# Designing a nanobody against an Avibacterium plasmid stabilisation system protein

The target was a plasmid stabilisation system protein from Avibacterium.

Target sequence: MPAKKLEVTLPAIRQLDEILSSVSDYTGSLKSSEKLNSELQKVFQRIAFLPKIGKKRDDETRELFCRHYRIVYREYDDRVEIITVIHSRRKYPLLSS

Starting nanobody, numbered sequentially: DVQLVESGGGLVQAGGSLRVSCAASGRTSLILATGWFRQAPGKEREFVAAIDHGFGNTYYADSVKGRFTISRDSAKNTVYLQMNSLKPEDTAVYYCAAAVSFGPDEVSRPEEYAYWGQGTQVTVSS

The predicted pose of the binder on its target:
């Protein structure tokens, strides 16, 4: 089966930047943040190859974890979109009435 | 913002080898794939090779398969193009480019790449 096109939304890109900057600042080194980014990129590609690998959510999205990070994505006919990347201890989504 | 800087171009005789490098800086976490393109005078820019930043799958134009090898050192944020068995028709300015989306079927399209380097000249003499 061919892999679907992989896209990362602007919100997810900003979340990645925050995560990677925080790791870089905390360690004083780009090596740790680059290692995390490499692992996340592998997970994103796995999602593009096997879009149904993540646990289905009730809003037509799916989620899975890489280390302590929750990755939320949506499958379309021709692509997958990475919507959210956040630390697993952070709540997702915001509660609604 | 991503900045890409190519290096390693030069003059080489036919049959020789050369390695060009593409160093990325800035917000490199948004790069999903890196590609090499080339443009000879009077010709359209053409795809040469690409590598994804996930599992490192590689893609090549038919004209360079078996002669060129693309690789990536993620720790250095650098992508390399090893060019062996060079021919005069390989003479061009070589550009690296970075994509913020990735599809294997679309990796050869320049439109898929958001950031571009300034290029490095490769000249192959007969």
């Amino acid at each position: 089966m061919p892999a679907k096109k992989l896209e990362v939304t602007l919100p997810a890109i900003r979340q990645l930047d925050e995560i990677l900057s925080s790791v870089s600042d905390y360690t004083g080194s780009l090596k740790s943040s680059e290692k995390l980014n490499s692992e996340l990129q592998k997970v994103f590609q796995r999602i593009a190859f096997l879009p149904k690998i993540g646990k289905k959510r009730d809003d037509e999205t799916r989620e899975l974890f890489c280390r302590h990070y929750r990755i939320v994505y949506r499958e379309y006919d021709d692509r997958v979109e990475i919507i959210t990347v956040i630390h697993s201890r952070r709540k997702y989504p915001l509660l609604s009435s | 913002d991503v900045q890409l800087v190519e290096s390693g171009g030069g003059l080489v005789q036919a049959g020789g080898s050369l390695r060009v490098s593409c160093a990325a800086s800035g917000r490199t976490s948004l790069i999903l794939a890196t590609g090499w393109f080339r443009q000879a005078p009077g010709k359209e820019r053409e795809f040469v090779a690409a590598i994804d930043h996930g599992f490192g799958n590689t893609y090549y134009a038919d004209s360079v398969k078996g002669r060129f090898t693309i690789s990536r050192d993620s720790a250095k944020n650098t992508v390399y193009l090893q060019m062996n068995s060079l021919k005069p028709e390989d003479t061009a300015v070589y550009y690296c480019a970075a994509a913020v989306s990735f599809g294997p079927d679309e990796v050869s399209r320049p439109e898929e790449y958001a950031y571009w380097g300034q290029g490095t000249q490769v000249t192959v003499s007969s």

All structures and binding outcomes here were computed, not measured.

## R27E

In simulations, the R27E variant was predicted to bind much less favorably than the starting design. Arg27, in the binder's CDR1, had formed a salt bridge with Asp17 on a target helix. Glutamate presumably turned attraction into repulsion, and no reliable pose emerged.

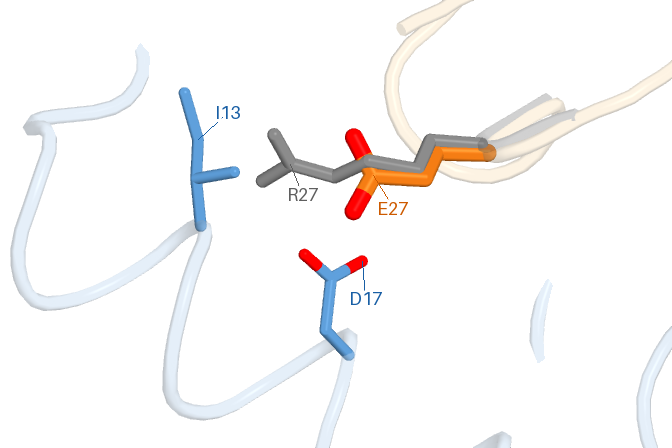
R27E overlaid on the earlier pose near Ile13 and Asp17, with the old side chain gray, the new one orange and target residues blue. In every panel, a dashed line is a polar contact in that particular model; a bond that most other predictions lack is treated as absent in the text.

## T28I+L32N

Relative to the running best, T28I+L32N made the predicted interaction far weaker. In CDR1, Thr28 had only grazed the target's Asn37, while Leu32 had rested against Leu6 and Val8 on a target strand. A polar asparagine plausibly suited that hydrophobic patch poorly, but the variant lacked a dependable pose and neither change was isolated.

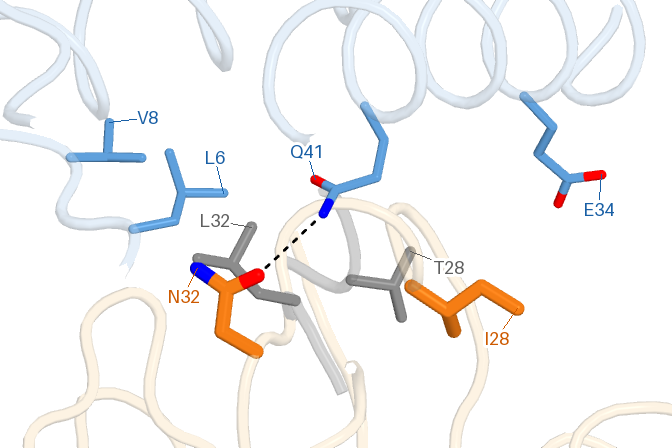
T28I+L32N with target residues Leu6, Val8, Glu34 and Gln41.

## G54D

G54D probably left the binder holding the target much less tightly, according to the model. Gly54 in CDR2 had lain just within reach of the target's helical Gln41, Lys42 and Gln45. Aspartate added bulk and charge there, and no convincing pose was found.

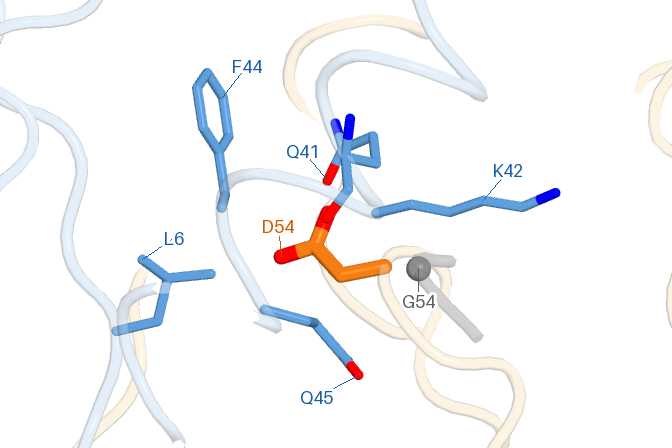
G54D overlaid on the earlier pose near target Gln41, Lys42 and Gln45.

## F55L

The F55L variant was predicted to bind less favorably than the running best. Phe55 in CDR2 had lain against the target's Lys42, Gln45 and Arg46, whereas leucine no longer reached Arg46. A broad aromatic ring may have covered these long side chains better.

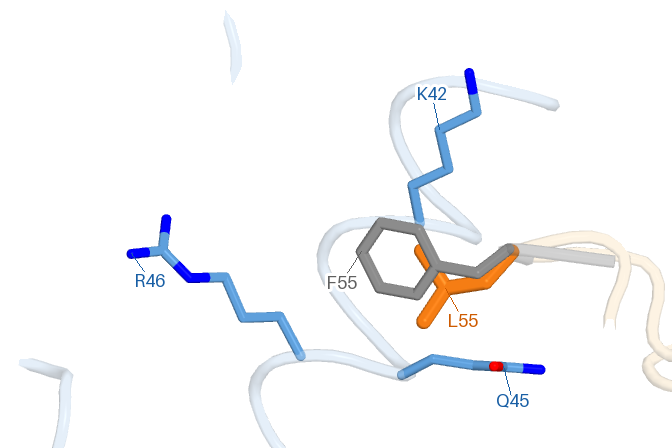
F55L with target Lys42, Gln45 and Arg46.

## G54L

Compared with the running best, G54L greatly weakened the computed interaction. Like aspartate, uncharged leucine gave no reliable pose, suggesting that the difficulty beside the target helix went beyond charge.

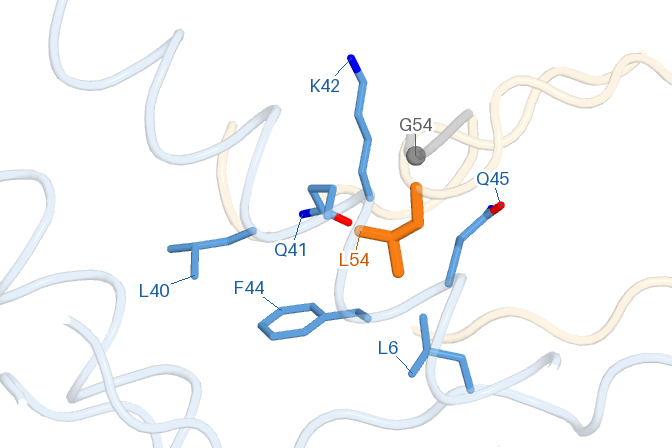
G54L overlaid on the earlier pose near target Gln41, Lys42, Phe44 and Gln45.

## L30S

L30S was predicted to tighten binding and became the running best. Serine kept the contact that this CDR1 leucine had made with the target's Ile13, and the binder's Arg27 now leaned on Ile13 too, although Phe55 lost touch with target Arg46. The smaller side chain may have let the loop settle closer.

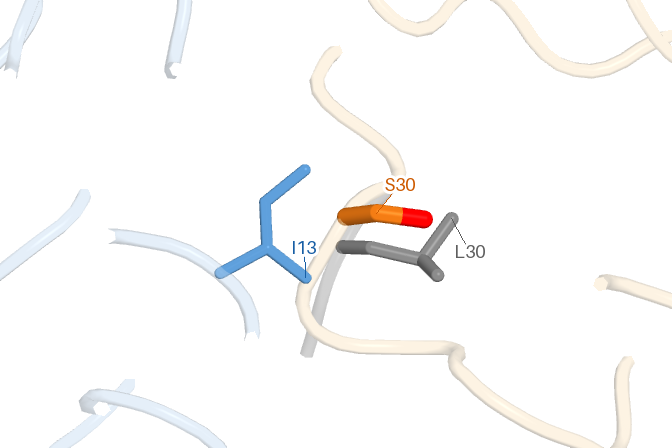
L30S with target Ile13.

## S29F

In simulations, S29F was predicted to bind about as favorably as the running best and was not kept. Ser29 in CDR1 had hydrogen-bonded to the target's Asp17. Phenylalanine instead packed against target Leu20 and Asn37, keeping the backbone hydrogen bond to Gln41. The new packing apparently offset the lost polar bond.

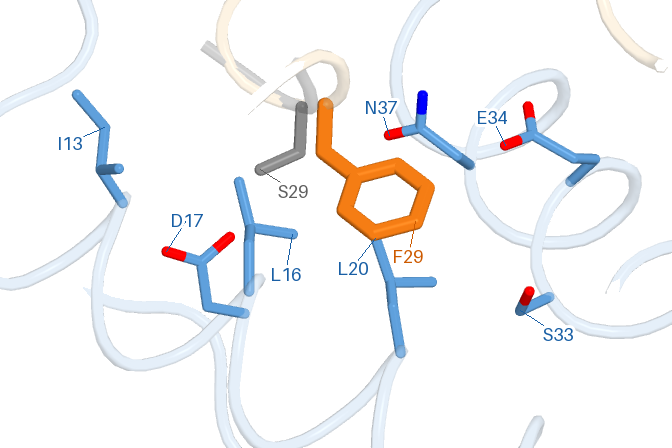
S29F with target residues including Asp17, Leu20 and Asn37.

## F102I

Against the running best, F102I made the modeled interaction much weaker. Phe102 in CDR3 had formed a backbone-to-backbone hydrogen bond with the target's Leu6 while its side chain met Gln45. Isoleucine kept the bond but packed against Leu6 instead, suggesting that the ring's reach from strand to helix mattered.

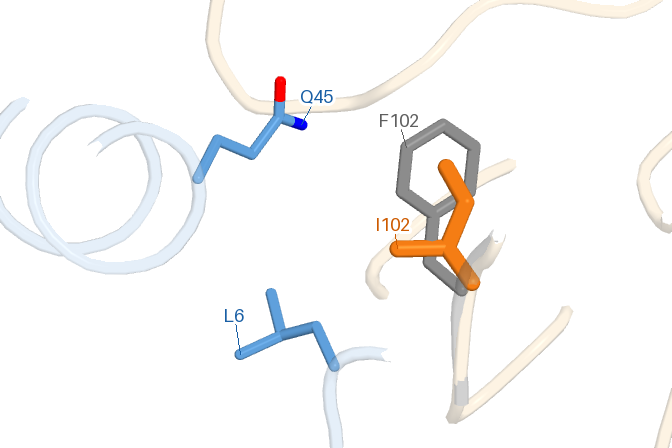
F102I with target Leu6 and Gln45.

## G103L

G103L was expected to make the binder hold more tightly, and it was carried forward. Gly103 in CDR3 had scarcely met the target's Lys5, whereas leucine lay against it. Lysine has a long hydrocarbon stem beneath its charge, which likely offered leucine a suitable surface.

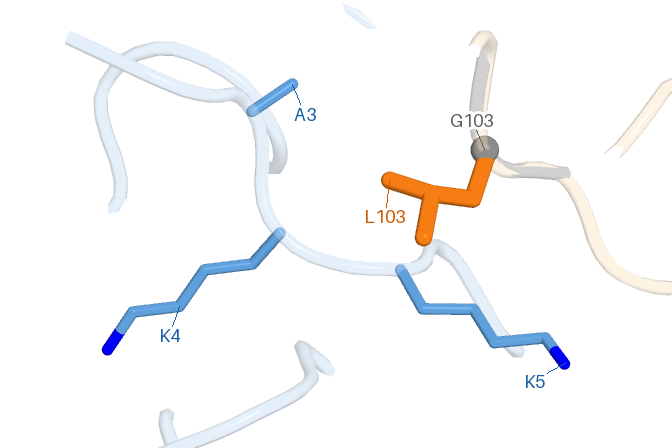
G103L with target Ala3, Lys4 and Lys5.

## I31S

The I31S variant was computed to bind far less favorably than the running best. Position 31 kept its backbone hydrogen bond to the target's Gln41, but its CDR1 neighbors rearranged. Arg27 lost target Ile13 and Asp17, Ser29 lost its bond to Asp17 and gained a backbone bond to Asn37, and Ser30 picked up Leu16 and Asp17. Isoleucine may have been bracing the loop.

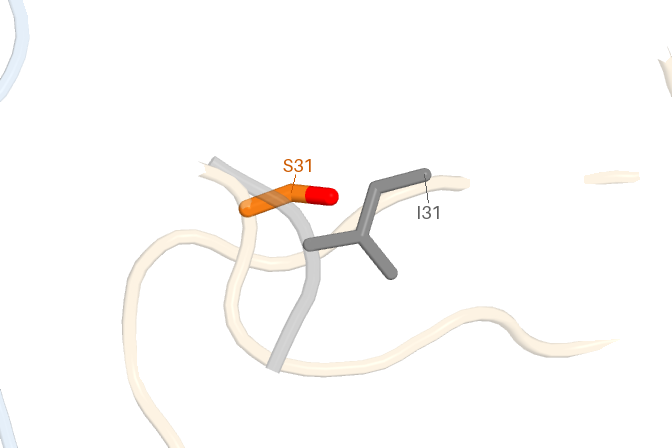
I31S, with no target residue near enough to be drawn.

## H53T

Relative to the running best, H53T weakened the predicted interaction. His53 in CDR2 had only brushed the target's Gln41 and Gln45. Threonine nestled against Gln41, but the binder's Ile31 lost its backbone hydrogen bond to that residue, a trade that apparently did not pay in this setting.

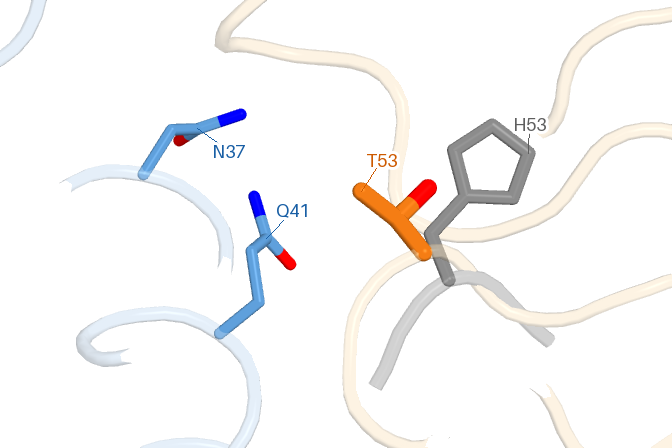
H53T with target Asn37 and Gln41.

## S29T

S29T probably left binding about as tight in the model, and the running best stood. Threonine's hydroxyl preserved the hydrogen bond to the target's Asp17, but position 29 lost its contact with Leu16 and its backbone bond to Gln41. The binder's Ile31 also let go of Gln41, and Arg27 no longer packed against Asp17, while Ser101 in CDR3 gained contact with target Lys5.

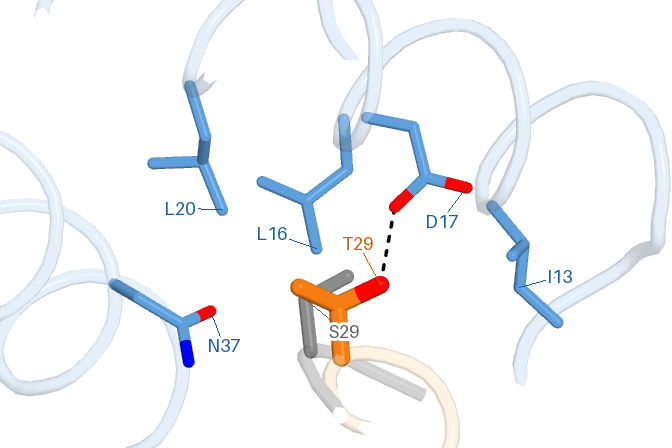
S29T with target residues including Leu16, Asp17 and Asn37.

## S29T+H53T

In simulations, S29T+H53T was predicted to bind more favorably than the running best and replaced it, although neither change had helped alone. Thr29 hydrogen-bonded to the target's Asp17 and this time kept its backbone bond to Gln41, against which Thr53 packed. Phe55 regained target Arg46 and Ser101 met Lys5, while Ile31 lost its bond to Gln41 and Arg27 its packing against Asp17. The two threonines seemed to accommodate Gln41 jointly.

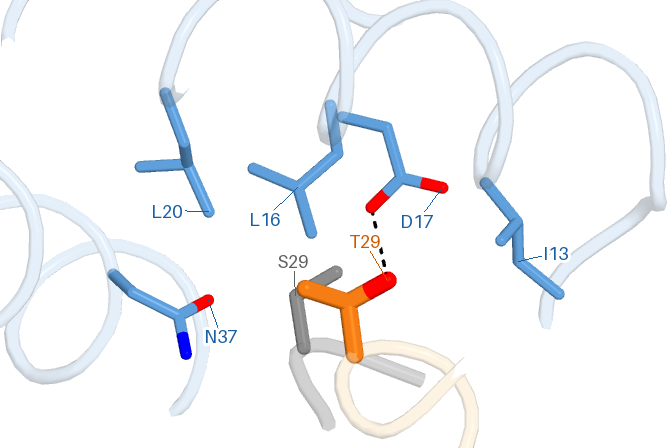
S29T from the paired change, with target residues including Leu16, Asp17 and Asn37.

## T29S+T34N

Compared with the running best, T29S+T34N made the computed interaction far weaker. Ser29 kept threonine's hydrogen bonds, and CDR1 position 34 had no lasting target contact before or after. However, Thr53 switched from packing against target Gln41 to hydrogen-bonding with it, and Phe55 lost Arg46. Undoing the threonine pair may have contributed, but an indirect effect of Asn34 could not be excluded.

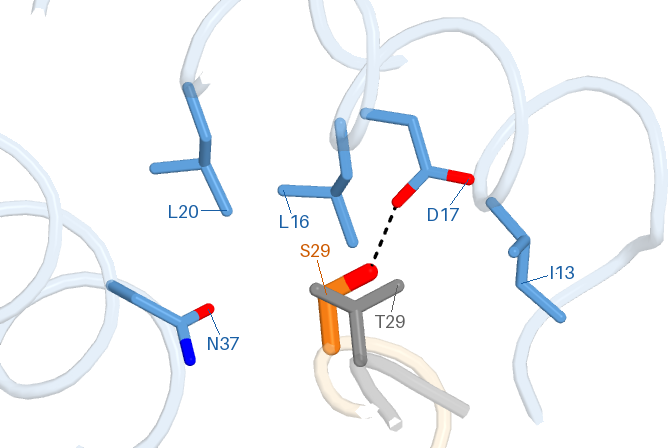
T29S with target residues including Leu16, Asp17 and Asn37.

## F55E+S108A

F55E+S108A was predicted to loosen binding greatly. Glutamate kept the contact with the target's Lys42 and a backbone bond to Gln45, but lost the ring's packing against Gln45 and Arg46 and formed no salt bridge. Thr29 also lost its backbone bond to target Gln41. CDR3 position 108 made no persistent contact either way, so the missing ring was the likelier, though unproven, cause.

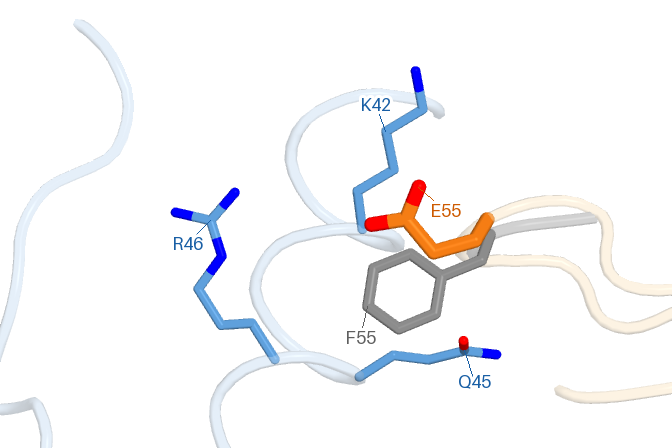
F55E with target Lys42, Gln45 and Arg46.

## G54K

The G54K variant was computed to bind much less favorably than the running best. Glycine's light contact with the target helix gave way to no dependable pose, so a positive side chain fared as poorly as a negative one.

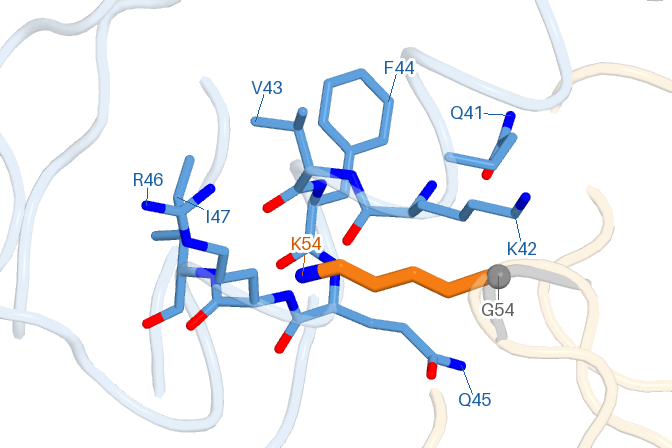
G54K overlaid on the earlier pose near target residues Gln41 through Ile47.

## G54V

Relative to the running best, G54V made the predicted interaction much weaker. Valine touched the target's Val8 and Phe44, but only with the binder in a different pose. Even this compact side chain apparently did not fit the original arrangement.

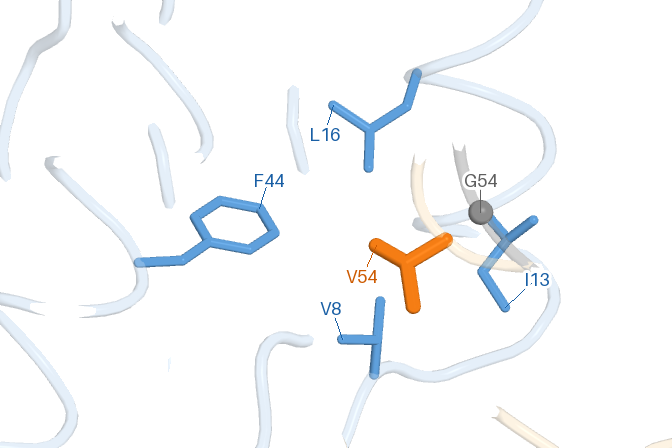
G54V with the old binder overlaid on the new pose, near target Val8, Ile13, Leu16 and Phe44.

## T53S+S101T

By prediction, T53S+S101T left the binder holding about as tightly, and it was not adopted. Ser53 only skimmed the target's Gln41, and Phe55 lost Arg46, while Thr101 added target Glu7 to the existing Lys5 contact. Losses on the helix and a gain on the strand may have canceled.

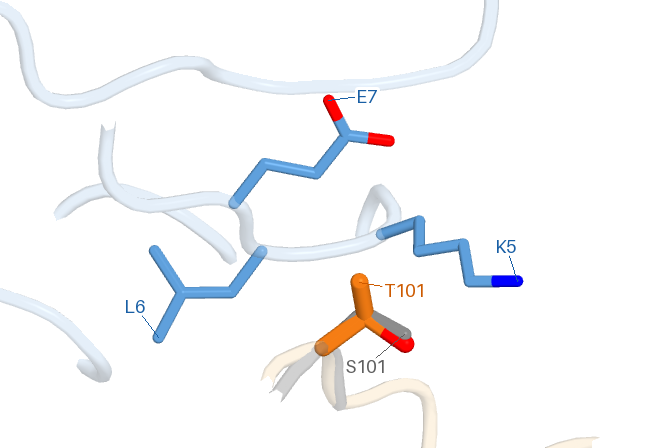
S101T with target Lys5, Leu6 and Glu7.

## G54Q

In simulations, G54Q was predicted to bind far less favorably than the running best. Neutral, polar glutamine also yielded no reliable pose. Position 54 probably either lacked room beside the target helix or needed a backbone shape that glycine adopts most easily.

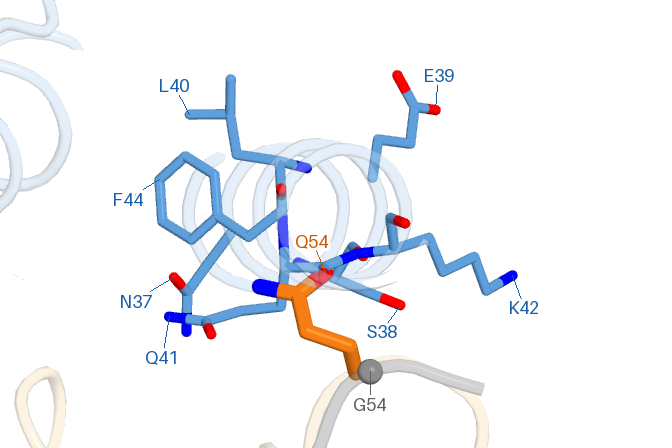
G54Q overlaid on the earlier pose near target Gln41, Lys42 and Phe44.

## The final design and what the target wants

The best design carried S29T+L30S+H53T+G103L. It was predicted to bind far better than the starting nanobody, with a confidently modeled interface.

Final sequence: DVQLVESGGGLVQAGGSLRVSCAASGRTTSILATGWFRQAPGKEREFVAAIDTGFGNTYYADSVKGRFTISRDSAKNTVYLQMNSLKPEDTAVYYCAAAVSFLPDEVSRPEEYAYWGQGTQVTVSS

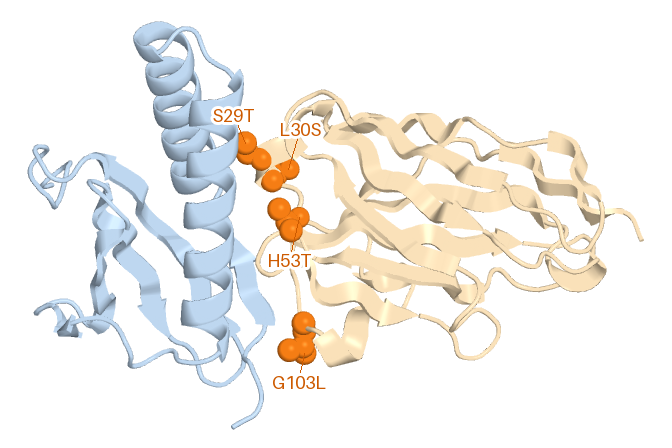
The final complex, with the target pale blue, the binder pale orange and the changed side chains as orange spheres.

Along the target's strand, the predictions favored hydrophobic side chains: binder Leu32 against Leu6 and Val8, and Leu103 against Lys5 and the adjoining loop's Lys4. The binder's Glu106 and Glu112 met the charge of Lys5 with salt bridges, while aromatic Phe102 bonded to the Leu6 backbone and reached across to Gln45.

On the helical surface, they favored a small residue at binder position 30 beside Ile13, threonines together at 29 and 53 to engage Asp17 and Gln41, and a ring at 55 over Lys42, Gln45 and Arg46. Arg27 and Ile31 appeared worth keeping, although in the final model Arg27 packed against Ile13 without its original salt bridge and Ile31 seemed to act indirectly.

The predictions argued against an acid at binder position 27, serine at 31, giving up either ring at 55 or 102, and, most consistently, replacing Gly54.